Biochemist: How does an antibody grip a surface that mixes acids, lysines and exposed leucines, when burying a charge without a partner is costly? The target is a Pseudomonas gas vesicle protein.

Target sequence: MVWHGRQTDWLLQRLVQLVNNTELEFGITLTVDAGLISGQLISGKHYFKTMAEAFGGGSADETQEIRDAFKSLWLDEDEGGSPPVQFIHLKNARFFIGGQLEPHGVLWRGTIASVTGFNLGELVA

Starting antibody Fv: VH: QVQLVQSGAEVKKPGSSVKVSCKASGYTIRDFPQHWVRQAPGQGLEWIGYIFIDFGLLEYNQKFKDKATITADESTNTAYMELSSLRSEDTAVYYCARSRQPIGYWGQGTLVTVSS VL: DIQMTQSPSTLSASVGDRVTITCSASSSVSYVHWYQQKPGKAPKLLIYTTDYLRSGVPARFSGSGSGTEFTLTISSLQPDDFATYYCHQSKNFPHTFGQGTKVEVK

A model of the two together, with the target as the first chain:
């Protein structure tokens, strides 16, 4: 018997594949263990480029090396054999906590397997 | 190895139609956006539209919405673009292309010449 | 539609020159992609997502920019680099290309 301890939502995995294979982005709300998180679904490339730009802010040589290191975490791959996606990335992500949506969005990354439900669209204040 | 091979050059009369084929190898056309781009003689590149079969997406540049029809045949791994009601202004090289995010793979181009 | 305007339209240069091509978008875009095209050939991707160098493209090519202003730079022009260059945005439908910059022998 092959029994897996966690199921991955195949439709969510396909939505992540869509944003990784296009430049489409759209609002989404995820149910995770901590509650709801709402933001814009983006590609892994967009996530790592944005993260690299946020690190180090300045133009110092050390800062540039850190930016370059983060930029290199997502490189163009041979598109003929990519494995199934396991991670999901949001920009402007806000948790819904205590009946209120956090006022500021953050860049967020999680596993698709940690999502227990989702709906399209962002929560609005 | 990703490769896109297009059908050969066409000479057509005004008012007729033409269907250009683009056979893909090295990947399954269902899994990636298939684009069409044109280039009139001595001019730049114009995006016509794309089909992304796996997600049921079919998008056209509004300029070409009434001119071009993009289709695909998964059994032959081939994309098609049909141009209708041809005019001399439709004379161009038509490229098919595949993207993941950037367009990274292009066919060799198909010259369509419209003349009386 | 987002208009992409390249400058200059034609650039005369010699081998060894530093070449800079700019691309201006009519409204903000997240990235641009850069293509090289030689006569009778399909375009070839050089740089994607503004500043990622495609595998197999020489290191003398680089990209930069954000928002509405983007730049392709060739640090030391080689004979193989005489061609037409296009920028491309895909943030909004329709996708649009710049009008092209022809880099030709001085």
């Amino acid at each position: 018997m092959v029994w897996h301890g966690r199921q991955t939502d195949w439709l969510l995995q396909r939505l992540v594949q869509l944003v990784n294979n296009t430049e489409l982005e759209f609002g989404i709300t995820l149910t995770v263990d901590a509650g709801l998180i709402s933001g814009q679904l983006i590609s892994g490339k967009h996530y790592f480029k944005t993260m690299a730009e946020a690190f180090g802010g300045g133009s110092a040589d050390e800062t540039q090396e850190i930016r370059d290191a983060f930029k290199s975490l997502w490189l163009d791959e041979d598109e003929g054999g990519s494995p199934p996606v396991q991670f999901i990335h949001l920009k402007n992500a806000r948790f819904f906590i205590g009946g209120q949506l956090e006022p500021h969005g953050v860049l967020w990354r999680g596993t698709i397997a940690s999502v227990t439900g989702f709906n399209l669209g962002e929560l609005v204040a | 190895q990703v490769q896109l091979v297009q059908s050969g050059a066409e000479v057509k009369k005004p008012g007729s139609s033409v269907k250009v084929s683009c056979k893909a190898s090295g990947y399954t056309i269902r899994d990636f956006p298939q684009h069409w781009v044109r280039q009139a003689p001595g001019q730049g590149l114009e995006w016509i539209g794309y089909i992304f079969i796996d997600f049921g997406l079919l998008e056209y540049n509004q300029k070409f919405k009434d001119k071009a029809t993009i289709t695909a045949d998964e059994s032959t791994n081939t994309a098609y673009m049909e141009l209708s009601s041809l005019r001399s202004e439709d004379t161009a090289v038509y490229y098919c292309a595949r993207s993941r995010q950037p367009i990274g793979y292009w066919g060799q181009g198909t010259l369509v010449t419209v003349s009386s | 539609d987002i208009q992409m305007t390249q400058s200059p339209s034609t650039l005369s240069a010699s081998v060894g020159d530093r070449v800079t091509i700019t691309c201006s978008a009519s409204s903000s875009v997240s990235y641009v992609h850069w293509y090289q095209q030689k006569p009778g050939k399909a375009p070839k991707l050089l740089i994607y997502t503004t500043d990622y160098l495609r595998s197999g493209v020489p290191a003398r090519f680089s990209g930069s920019g954000s928002g509405t202003e983007f730049t392709l730079t060739i640090s030391s022009l080689q004979p193989d680099d005489f061609a037409t260059y296009y920028c491309h945005q895909s943030k909004n439908f329709p996708h649009t290309f710049g009008q092209g910059t022809k880099v030709e022998v001085k």

Structural biologist: The complexes are modelled, so structures and binding outcomes alike are predictions rather than measurements. Numbering runs sequentially along each chain. Initially, heavy Phe52 and Phe55 cover target Leu18, while heavy CDR-H3 reaches Asn21 and Thr22. Light CDR-L2 faces target Lys45, Lys49 and Lys71. Each candidate is compared with the template, the best design so far.

Biochemist: Is heavy S99T bad news for binding?

Structural biologist: Yes, the prediction is worse. Heavy Ser99, in CDR-H3, has no steady target contact, and with threonine the complex cannot be placed confidently. Contacts don't explain this, though the branched side chain might disturb the loop.

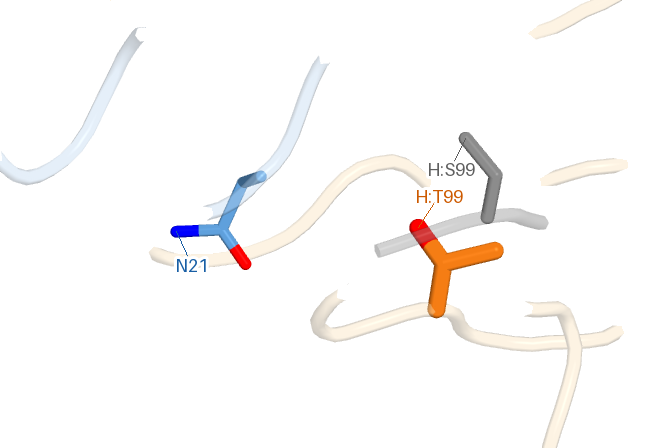
Heavy S99T near target Asn21, with the old side chain gray, the new one orange and target residues blue. Only one of the repeated predictions is pictured each time, with dashes for its possible hydrogen bonds; the discussion ignores those that don't recur across predictions.

Biochemist: Do heavy R100N, heavy Y105L and light Y52K together weaken the interaction?

Structural biologist: Yes, it is predicted to weaken. Heavy Arg100 hydrogen-bonds to target Asn21 and the Thr22 backbone, heavy Tyr105 grazes Glu79, and light Tyr52 rests against Lys49, Lys71 and Leu75. The candidate has no reliable pose. Putting lysine among lysines could be repulsive, but no edit can be blamed individually.

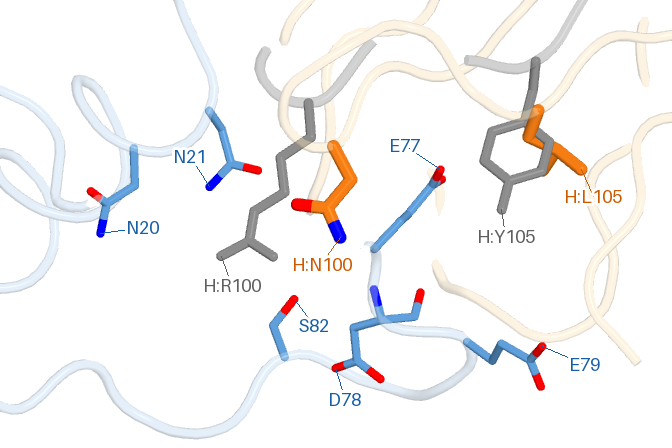
Heavy R100N and Y105L with target Asn21, Glu77, Asp78 and Glu79.

Biochemist: Hypothetically, would heavy S99D make binding worse or better?

Structural biologist: Worse, as modelled, and the pose is again uncertain. Both threonine and aspartate fare worse than this noncontacting serine, suggesting that the loop needs its small size.

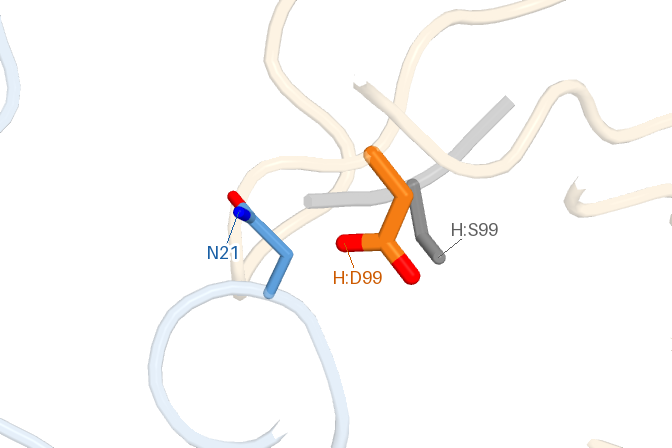
Heavy S99D near target Asn21.

Biochemist: I'm deciding whether to order light Y52P. Does it bind better or worse than the template?

Structural biologist: Worse; predicted binding drops, with no dependable arrangement. Proline removes the CDR-L2 ring lying against target Lys49, Lys71 and Leu75. It probably offers nothing in exchange, and it constrains the backbone. The starting design remains the template.

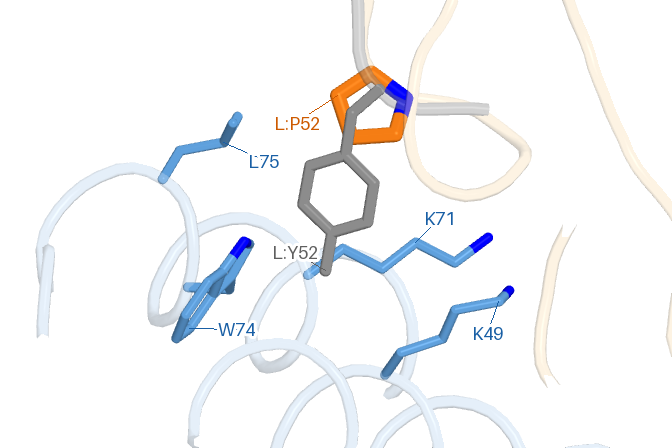
Light Y52P with target Lys49, Lys71 and Leu75.

Biochemist: Is combining heavy F32Y, heavy F52L and light D51Y bad news?

Structural biologist: Yes, the computed outcome is worse. Heavy Phe32, in CDR-H1, only brushes target Asn21 and Glu79, but heavy Phe52 covers Leu18, Asn21 and Thr22. Light Asp51 forms salt bridges with Lys49 and Lys71, which tyrosine cannot do. Losing those is a plausible cause, but the edits come together and the resulting pose is unresolved.

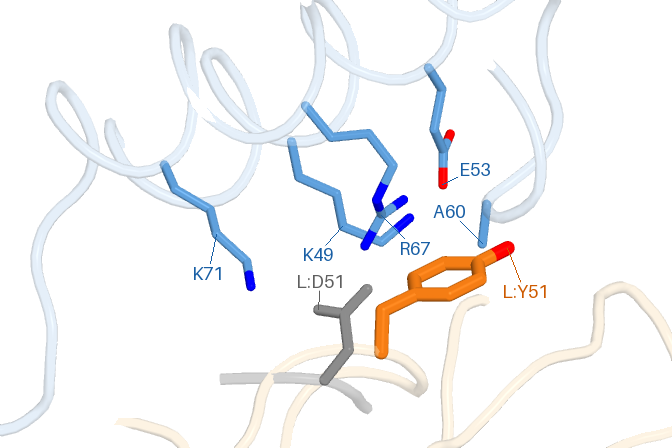
Light D51Y with target Lys49, Glu53 and Lys71.

Biochemist: Does light Y31V weaken the interaction?

Structural biologist: Yes, according to the prediction. Light Tyr31, in CDR-L1, leans on target Glu23. Valine gives no convincing pose, perhaps because it lacks the ring's reach and flat face.

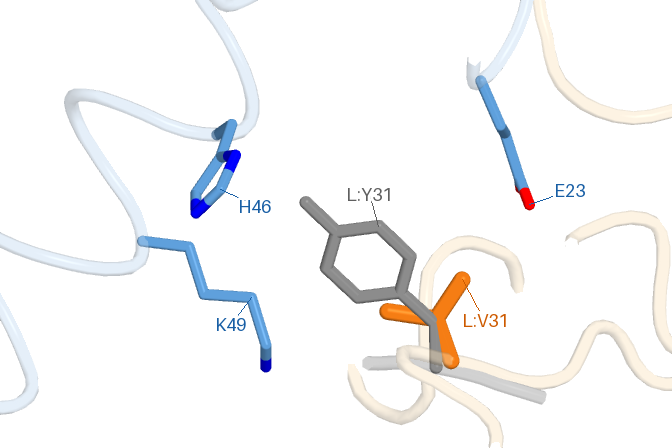
Light Y31V with target Glu23, His46 and Lys49.

Biochemist: Would heavy R98K make binding worse or better?

Structural biologist: Worse is the expectation, with no settled pose. Heavy Arg98, at the base of CDR-H3, only skims target Glu79, which explains little. Lysine keeps the charge, so arginine's shape or hydrogen bonding may matter.

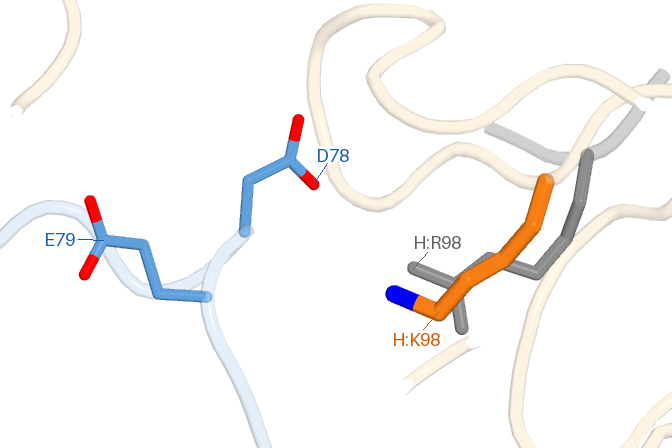
Heavy R98K near target Asp78 and Glu79.

Biochemist: Suppose I order light Y52D. Does it bind better or worse than the template?

Structural biologist: Better; predicted binding improves. Aspartate trades the ring's contacts for salt bridges with target Lys45 and Lys49. Charge complementarity probably explains why it helps where proline does not, and fits the earlier lysine result.

The surroundings shift too. Heavy Pro102 and light Tyr48 meet target Glu77, and Tyr48 leaves Asp76. Hydrogen bonds from heavy Gln101 to the Val19 backbone and from the light Asp51 backbone to Lys71 disappear. This candidate becomes the template.

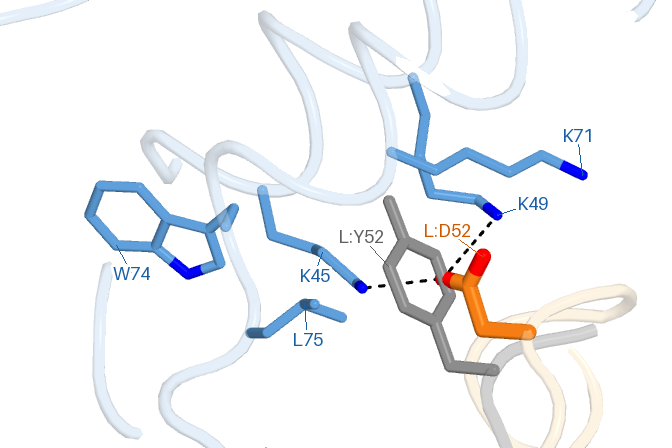
Light Y52D with target Lys45, Lys49 and Lys71.

Biochemist: Is heavy F55Y bad news for binding?

Structural biologist: Yes, it is predicted to be far worse. Heavy Phe55, in CDR-H2, lies along the target helix at Arg14, Gln17 and Leu18. Tyrosine leaves the pose in doubt. Its hydroxyl may be hard to accommodate in this particular template, though the contacts don't show why.

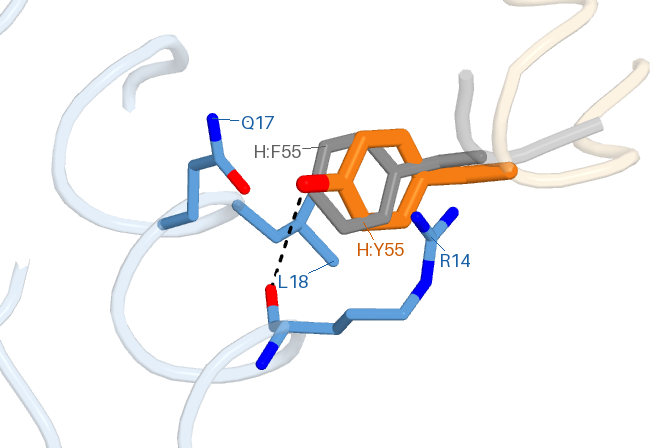
Heavy F55Y with target Arg14, Gln17 and Leu18.

Biochemist: Do heavy F32I, heavy R100S and light Y48D together weaken the interaction?

Structural biologist: Yes, severely in the prediction, and no trustworthy pose emerges. In this template, heavy Phe32 touches target Gly80, while heavy Arg100 engages Asn21, Thr22, Glu77 and Gly81. Light Tyr48, a framework residue, sits against Lys45 and Glu77. Removing a positive charge and adding a negative one near Glu77 could be unfavorable, but the effects cannot be separated.

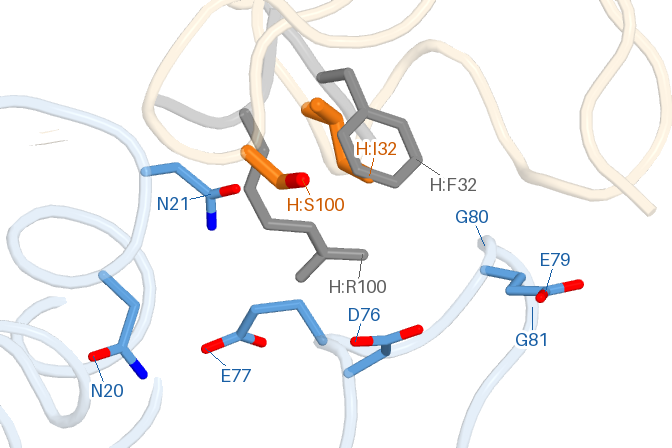
Heavy R100S and F32I with target Asn21, Glu77, Gly80 and Gly81.

Biochemist: Hypothetically, would light T49A make binding worse or better?

Structural biologist: Neither, as computed. Like threonine, alanine at this CDR-L2 position nestles against target Lys45 and Lys49 and keeps the backbone hydrogen bond to Lys49. Heavy Gln101 regains its bond to Val19. The threonine hydroxyl seems dispensable here, but the template stays unchanged.

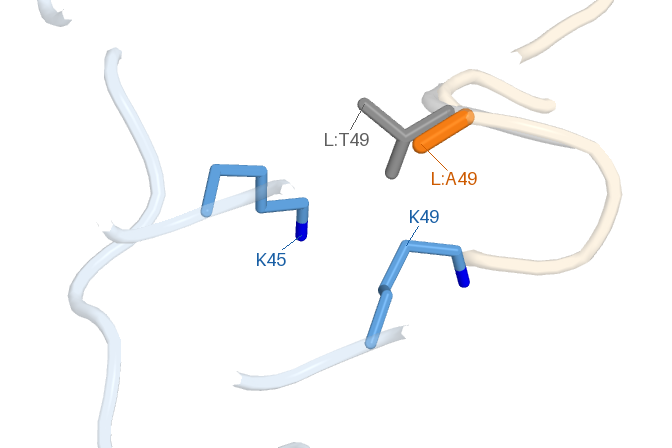
Light T49A with target Lys45 and Lys49.

Biochemist: If I order light Y31F, does it bind better or worse than the template?

Structural biologist: Better, by prediction. Light Tyr31 now rests against target His46 and Lys49, and phenylalanine keeps those contacts. Together with the valine result, that suggests the ring matters and the hydroxyl does not. Light Ser30 gains a hydrogen bond to target Glu25, although light Asp51 comes near the like-charged Glu53. The edit joins the template.

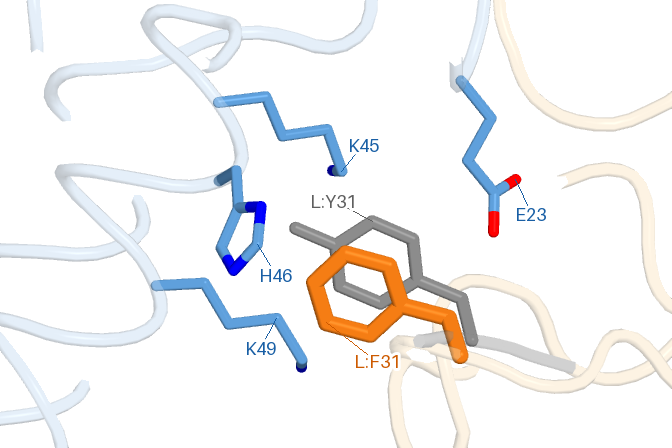
Light Y31F with target Glu23, His46 and Lys49.

Biochemist: Is the combination of heavy D31Y, light Y48R and light T49I bad news?

Structural biologist: Yes, the modelled outcome is much worse, without a credible pose. Heavy Asp31, in CDR-H1, has no consistent target contact. Light Tyr48 touches target Lys45, which arginine might repel. Isoleucine might crowd Lys45 and Lys49 where threonine and alanine fit. Neither idea is tested alone.

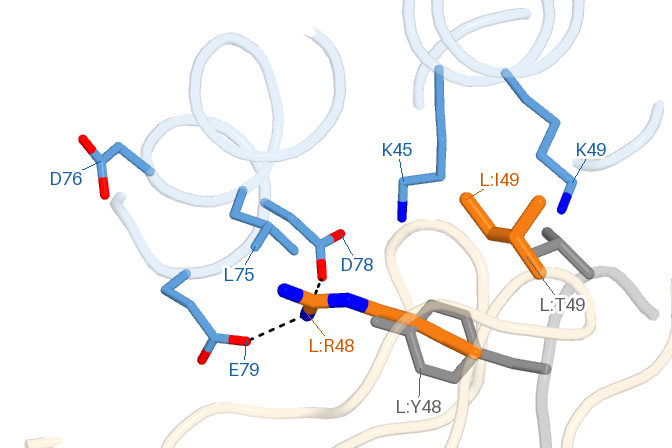
Light Y48R and T49I with target Lys45, Lys49 and Asp76.

Biochemist: Do heavy F32L, F55Y and G104R together weaken the interaction?

Structural biologist: No, the predicted interaction tightens greatly. Heavy Gly104, in CDR-H3, has no stable contact, whereas arginine forms salt bridges with target Asp76, Asp78 and Glu79. Heavy Leu32 touches Asn21 where phenylalanine touches Gly80. Heavy Tyr55 stays against Arg14 and Leu18, loses the Gln17 contact and hydrogen-bonds to the backbone of Arg14 and Leu18.

Heavy Arg100 also settles against target Asp76 and Asp78 and pairs with Glu77, giving up its backbone bond to Thr22. Heavy Phe52 leaves Asn21, and light Arg54 loses its salt bridge to Asp78.

Matching the acidic patch is an attractive explanation, but no edit is isolated here. Since F55Y alone fares badly in an earlier template, its effect may depend on context, or the other edits may outweigh it. All three enter the template.

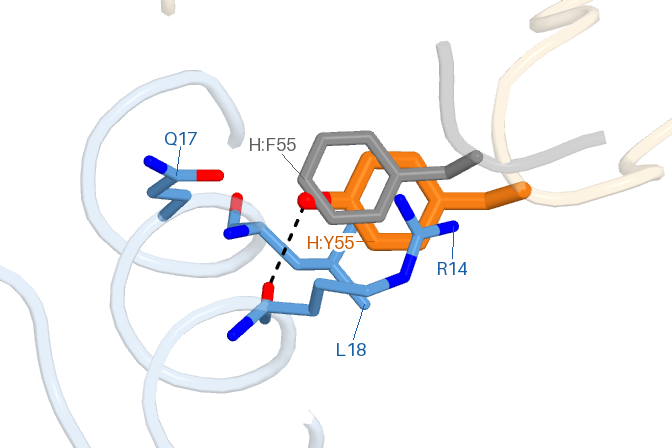
Heavy F55Y with target Arg14, Gln17 and Leu18.

Biochemist: Would light F31R make binding worse or better?

Structural biologist: Far worse, as predicted. Arginine gains salt bridges with target Glu23 and Glu25 but abandons the ring's contacts with His46 and Lys49. Heavy Arg100 loses its bridge to Asp78, heavy Arg104 its bridge to Glu79, and light Ser30 its bond to Glu25. New hydrogen bonds from heavy Gln101 to Asn20 and light Thr49 to Lys49 apparently don't compensate. As with valine, losing the ring seems costly, so the template stands.

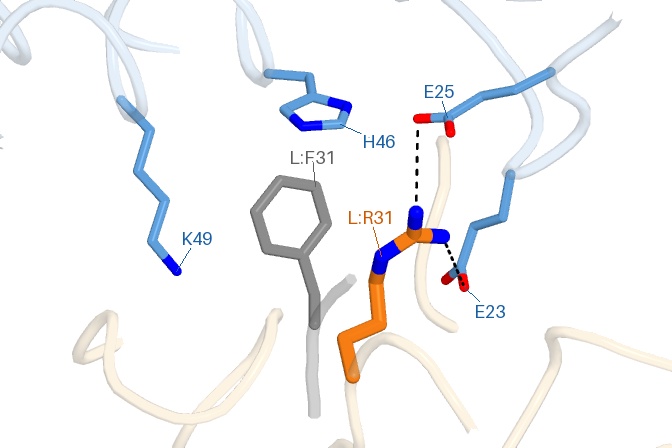
Light F31R with target Glu23, Glu25, His46 and Lys49.

Biochemist: Which design is best overall?

Structural biologist: The one carrying heavy F32L, F55Y and G104R with light Y31F and Y52D. It has a confidently modelled interface and is predicted to bind far better than the start.

Final sequence: VH: QVQLVQSGAEVKKPGSSVKVSCKASGYTIRDLPQHWVRQAPGQGLEWIGYIFIDYGLLEYNQKFKDKATITADESTNTAYMELSSLRSEDTAVYYCARSRQPIRYWGQGTLVTVSS VL: DIQMTQSPSTLSASVGDRVTITCSASSSVSFVHWYQQKPGKAPKLLIYTTDDLRSGVPARFSGSGSGTEFTLTISSLQPDDFATYYCHQSKNFPHTFGQGTKVEVK

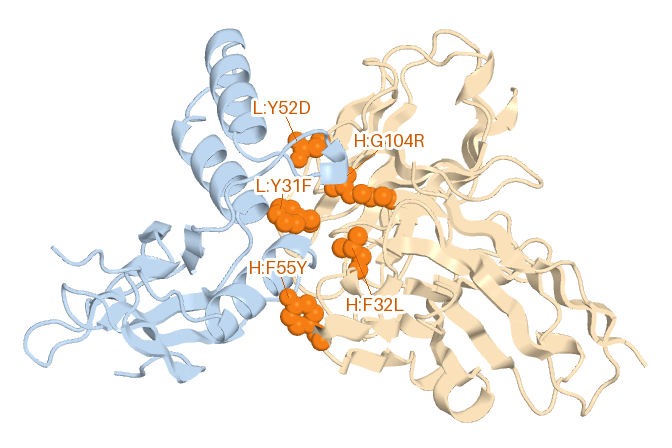
The final complex, with the target pale blue, the binder pale orange and side chains that differ from the start as orange spheres.

Biochemist: What does this target want from a binder?

Structural biologist: The predictions favor charges matched patch by patch: aspartates at light 51 and 52 for the target's Lys45, Lys49 and Lys71 cluster, and arginines at heavy 98, 100 and 104 for its acidic stretch from Asp76 to Glu79.

They favor phenylalanine at light 31 against target His46 and Lys49. The best model also keeps rings at heavy 52 and 55 over Leu18, at light 48 against Lys45 and at light 93 against Leu24. Heavy Asp54 pairs with target Arg14, heavy Gln101 hydrogen-bonds around Thr22, and light His33 and Ser90 hold Glu23, though these go unedited.

They argue against enlarging heavy Ser99, swapping heavy Arg98 for lysine, putting proline at light 52 or adopting heavy F55Y alone. They also discourage trading the light 31 ring away, even for new salt bridges.